# Review of minibinder variants against a Pseudobutyrivibrio DUF3783 protein

The target is a DUF3783 domain-containing protein from Pseudobutyrivibrio.

Target sequence, possibly one domain of the protein: MKVYVYNLMFNKIAAATKACSAVGAELVTISKDDIHKSVEHIIGEAKNPKPMKDSSDVITELMIFDGFTSDSLDVFLDAYKQTKAPAIVYKAMVTPINKKWSLTYLYSHLVNEAGH

Starting 94-residue minibinder: SNEEVIEELRRVVENPASYLFVVIAKYMINFPPSEPRKMVKRFKREFEENEEHMKMILDLEDLKRIRKVAKKIPDPEKRELFLEIIDFVIKKLQ

The site centres on a target helix running from Phe10 to Ser21, flanked by the loop at Leu8 and Met9, a strand carrying Glu26 and Leu27, and the stretch from Thr83 to Ala85. The starting binder meets it with its second and third helices.

None of these binders has been made or assayed; all structures and outcomes are computed. Each variant is compared with its parent, the best design up to that point, and all mutations are in the binder.

1. Arg42Gly scores far below the starting design. Binder Arg42, in helix 3, hydrogen-bonds to the backbone of target Leu8 and lies against target Phe10. Glycine does neither, and binder Met54 also loses contact with that ring. These losses probably explain the drop, perhaps compounded by glycine's tendency to loosen helices.

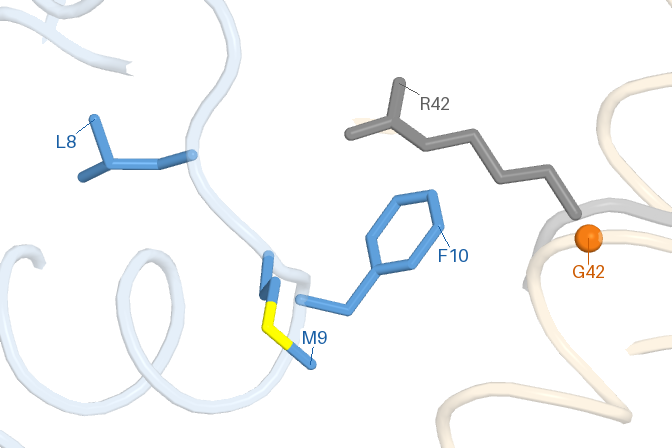
Arg42Gly beside target Leu8, Met9 and Phe10, with the old side chain gray, the new one orange and target residues blue. The close-ups each come from a single predicted structure, whose polar contacts are dashed; the discussion ignores those that don't recur across predictions.

2. Lys26Phe is expected to be a much weaker binder. The lysine, in helix 2, forms a salt bridge with target Glu26, whereas the uncharged ring finds no lasting partner. Binder Met54 again parts from target Phe10. Positive charge appears valuable opposite this acidic strand residue.

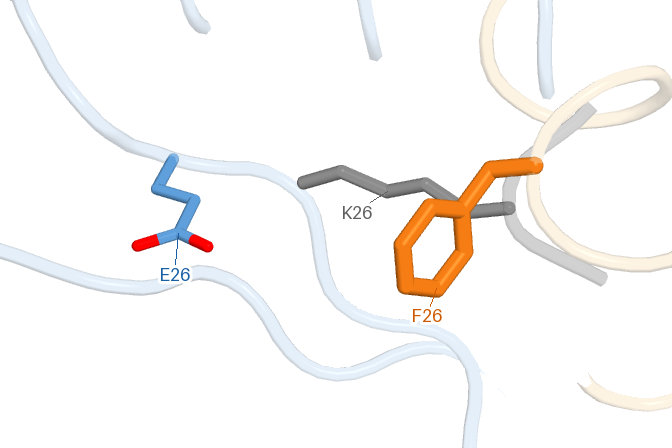
Lys26Phe with target Glu26.

3. Pro33Val scores above the parent and is carried forward. Neither residue makes a consistent target contact from this binder loop, so the contacts do not explain the gain. Removing proline's backbone constraint may let the loop settle differently.

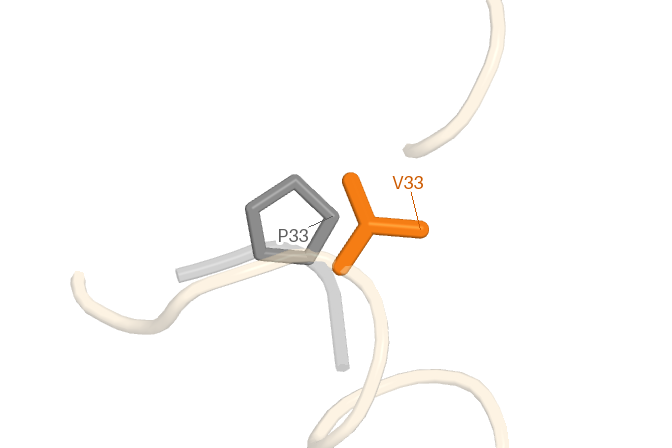
Pro33Val, with no target residue near enough to draw.

4. With Leu20Ile, the design scores far below its parent. Both side chains reach from helix 2 to target Phe10, Ile13 and Ala14, so no lost partner accounts for the result. Isoleucine branches closer to the backbone, which may suit the helix or this hydrophobic patch less well.

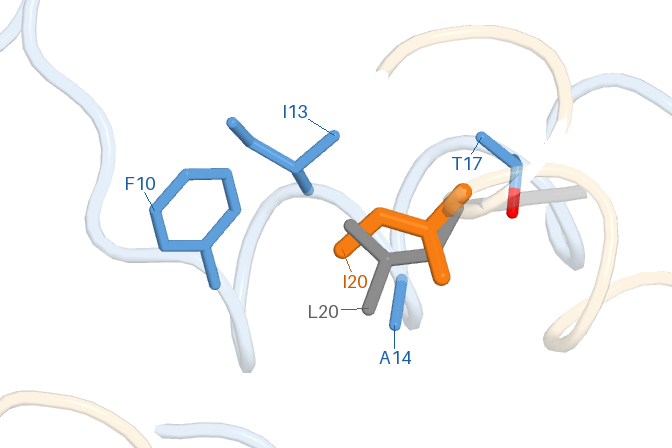
Leu20Ile among target Phe10, Ile13, Ala14 and Thr17.

5. Phe43Leu and Asn50Ser together score far below the parent. In the parent's helix 3, Phe43 rests against target Phe10, and Asn50 touches and hydrogen-bonds to target Asn11. The variant cannot be placed reliably on the target. Both replacements are smaller and might fall short of their partners, but their effects cannot be separated.

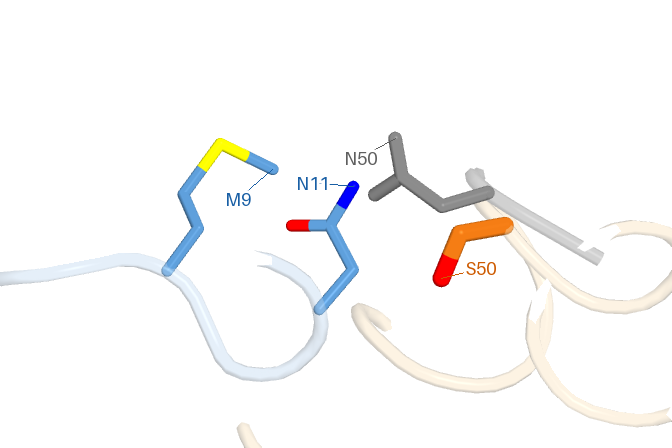
Asn50Ser near target Met9 and Asn11.

6. His53Asn with Ile57Leu scores about level with the parent, which is retained. In helix 3, Asn53 keeps histidine's hydrogen bond to the target Thr83 backbone and bonds to target Asn11, but gives up target Lys84 and the bond to the target Ala85 backbone. Binder position 57 shifts from target Ala14 to Thr83, which binder Met56 now also touches. Gains and losses may cancel.

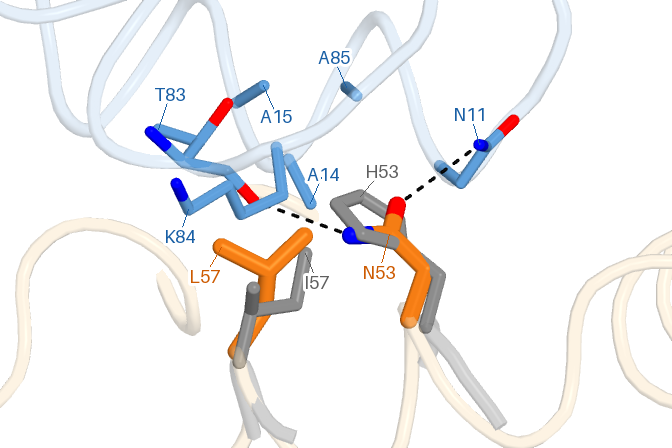
His53Asn and Ile57Leu with target Asn11, Ala14 and Thr83 to Ala85.

7. Combining Tyr27Gln with Ile57Leu gives what is expected to be a stronger binder, and both mutations enter the parent. In helix 2, Tyr27 has no stable partner, while Gln27 touches and hydrogen-bonds to target Thr29. Binder Leu57 again trades target Ala14 for Thr83. Either the polar contact or the altered packing could help; neither mutation is tried alone.

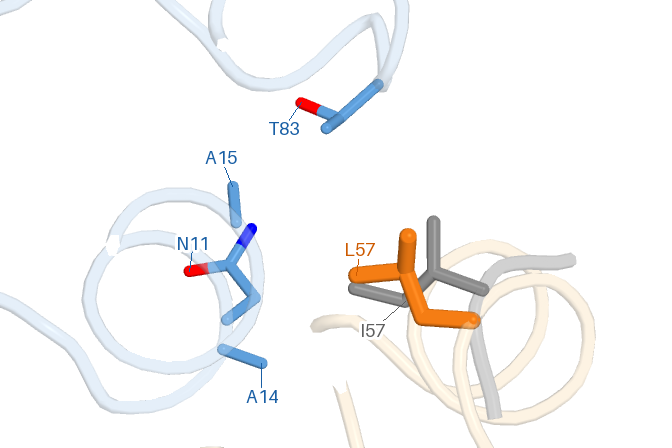
Ile57Leu beside target Asn11, Ala14, Ala15 and Thr83.

8. Leu57Val scores far below the new parent. Leucine sits against target Thr83, but the shorter valine only grazes it, and binder His53 loses a hydrogen bond that it makes to target Asn11 in this parent. The position seems to need more reach than valine offers.

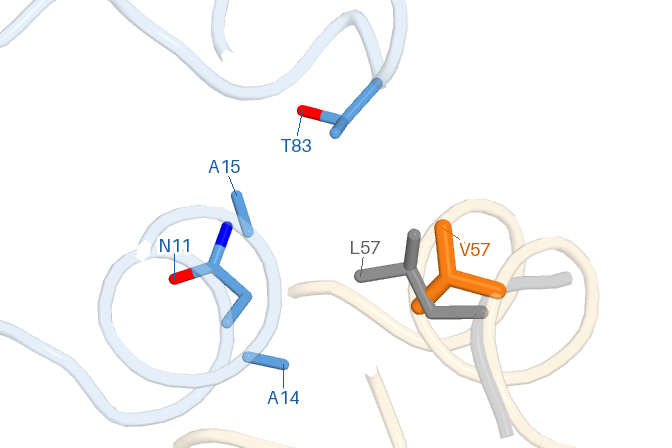
Leu57Val with target Asn11, Ala14, Ala15 and Thr83.

9. A much weaker binder is expected from Phe43Trp. Tryptophan still meets target Phe10, but binder Arg42 loses its hold on target Leu8 and Phe10, and binder Glu46 leaves target Met9. The larger ring probably crowds its helix 3 neighbours out of place.

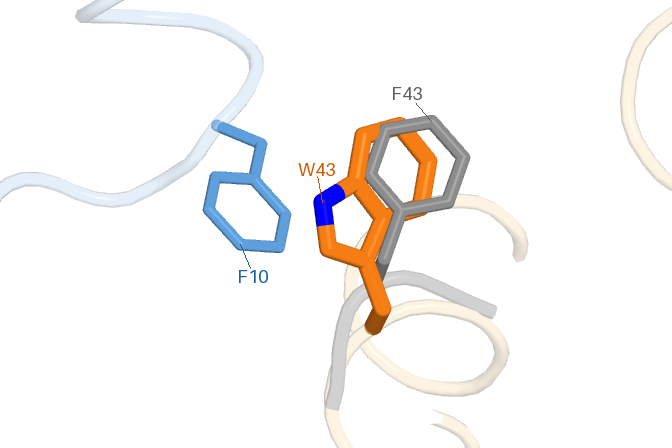
Phe43Trp against target Phe10.

10. His53Ser scores below the parent. Histidine spans target Asn11, Lys84 and Ala85, with hydrogen bonds to Asn11 and the Thr83 backbone. Serine only brushes Asn11 and, although polar, appears too short to bridge these two parts of the target.

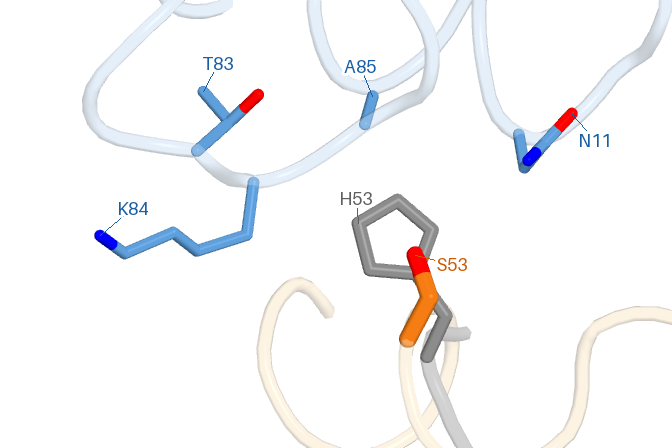
His53Ser with target Asn11, Thr83, Lys84 and Ala85.

11. The Met54Glu variant scores far below the parent. Methionine, in helix 3, nestles against target Phe10 and Asn11, whereas the variant has no dependable modelled placement. A plausible cause is the cost of burying a carboxylate beside a hydrophobic ring.

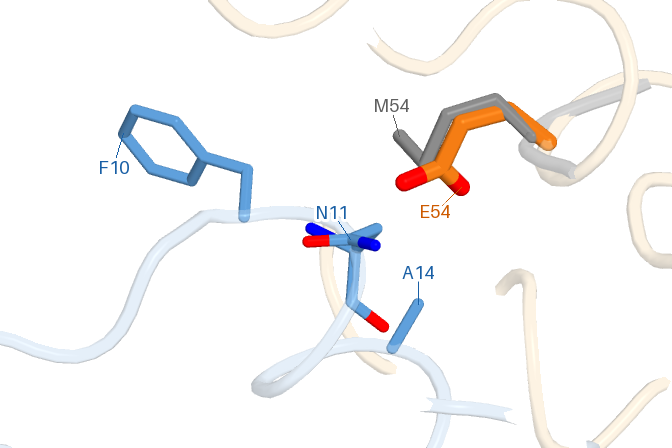
Met54Glu laid onto the parent's pose, with target Phe10, Asn11 and Ala14.

12. Glu46Val is expected to be a far weaker binder. Valine keeps the helix 3 contacts with target Met9 and Phe10 but cannot reproduce glutamate's hydrogen bond to the Phe10 backbone. Binder Arg42 also lets go of target Leu8 and Phe10, and binder His53 loses its bond to target Asn11. Glutamate may therefore steady a wider network.

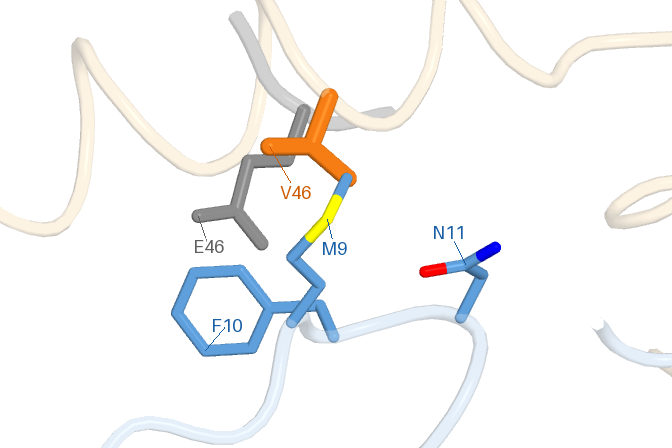
Glu46Val beside target Met9, Phe10 and Asn11.

13. Glu46Ile also scores far below the parent. Isoleucine touches target Phe10 but loses target Met9 and the backbone hydrogen bond, and binder Arg42 and His53 suffer the same losses as with valine. A new contact between binder Phe31 and target Ser31 does not compensate. Nonpolar bulk seems a poor substitute for the hydrogen bond.

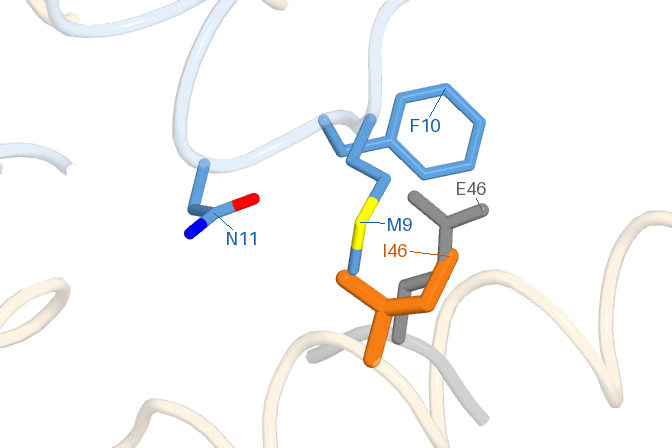
Glu46Ile with target Met9, Phe10 and Asn11.

14. Ala17Ile yields a design expected to be a much weaker binder. The helix 2 alanine lies against target Lys18, while the variant's position on the target is uncertain. There may be too little room between the helices for a branched side chain.

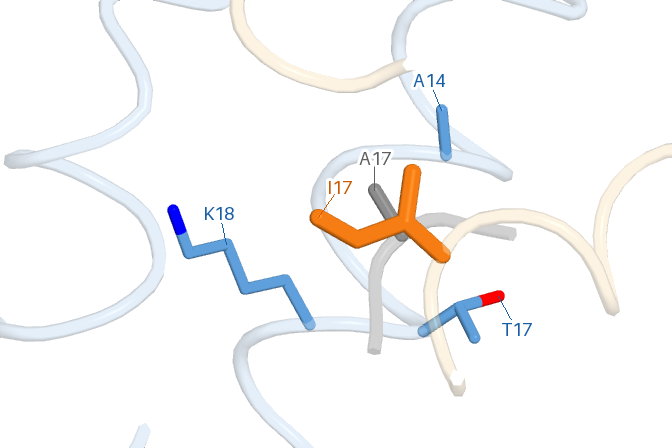
Ala17Ile near target Ala14, Thr17 and Lys18.

15. Arg42Leu paired with Glu46Phe scores far below the parent. Binder Leu42 keeps neither of arginine's contacts, and binder Phe46 touches target Met9, Phe10 and Asn11 without bonding to the backbone. Binder Asn50 also loses target Asn11, and binder Met54 loses target Phe10. Removing both backbone hydrogen bonds is a likely cause, consistent with the single mutations at these positions.

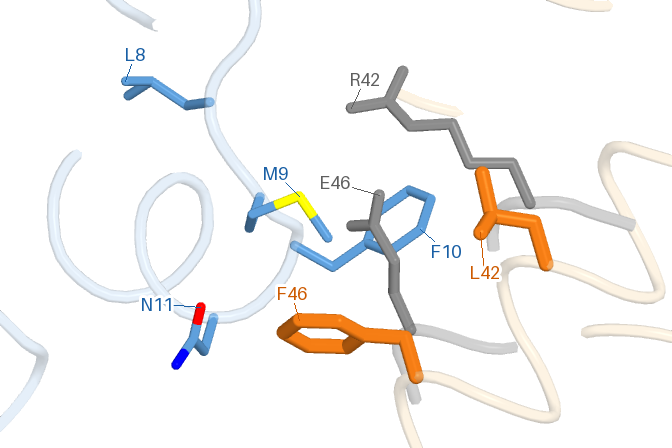
Arg42Leu and Glu46Phe with target Leu8 to Asn11.

16. Ser34Thr scores about the same as the parent and is not kept. Neither side chain engages the target steadily from this loop, so the added methyl group presumably has little to act on.

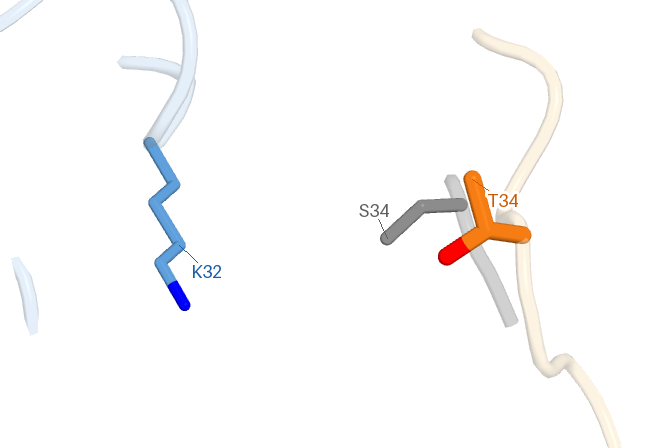
Ser34Thr near target Lys32.

17. For Pro16Glu, a weaker binder is expected. Both residues touch target Lys18 and Ser21 and hydrogen-bond through their own backbone to target Thr17, leaving the decline unexplained by contacts. Proline's rigidity may help shape this end of helix 2.

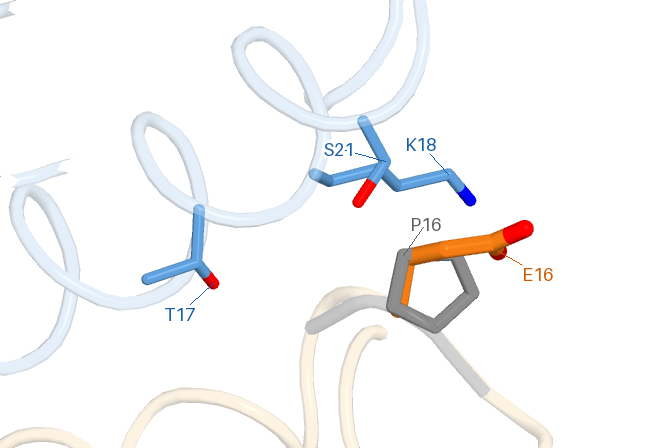
Pro16Glu with target Thr17, Lys18 and Ser21.

18. Phe31Asp scores above the parent and is adopted. The loop phenylalanine has no persistent contact, whereas aspartate hydrogen-bonds to target Ser31. Binder Val33 now rests on target Lys32 and Asp33, and binder Glu35 forms a salt bridge with that lysine. A small polar side chain appears to help the loop settle against this polar surface.

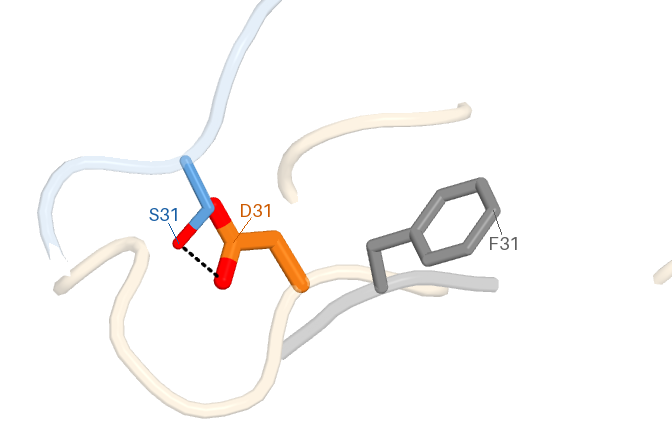
Phe31Asp beside target Ser31.

The best design is variant 18, which carries Tyr27Gln, Phe31Asp, Pro33Val and Ile57Leu. It scores far above the start, and its interface is predicted with confidence.

Final sequence: SNEEVIEELRRVVENPASYLFVVIAKQMINDPVSEPRKMVKRFKREFEENEEHMKMLLDLEDLKRIRKVAKKIPDPEKRELFLEIIDFVIKKLQ

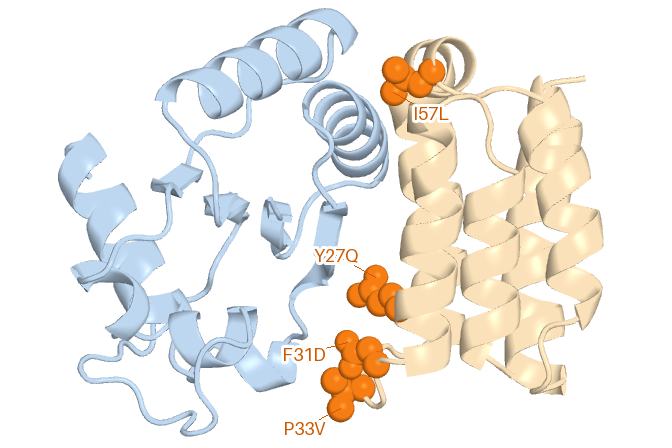
The final complex, with the target pale blue, the binder pale orange and side chains that differ from the start as orange spheres.

The predictions favor a closely fitted hydrophobic surround for target Phe10, supplied by binder Leu20, Ile24, Phe43 and Met54. Around it they favor polar side chains with enough reach: binder Arg42 and Glu46 for the target backbone, Asn50 and His53 for target Asn11, and Lys26 for target Glu26. Support for binder Ile24 comes only from its contacts, and Asn50 is never changed alone.

At the edges, the preferred binder has Pro16, a small residue at 17, and Leu57 reaching target Thr83. Its loop residues Asp31, Val33 and Glu35 extend the interface to target Ser31, Lys32 and Asp33. Binder Gln27 is retained, although its contact with target Thr29 is not a steady feature of the final model.

The predictions argue against reshaping the binder's hydrophobic core with Ile20 or Trp43, adding charge at 54 or bulk at 17, shortening 53 or 57, and trading the charged side chains at 26, 42 and 46 for nonpolar ones.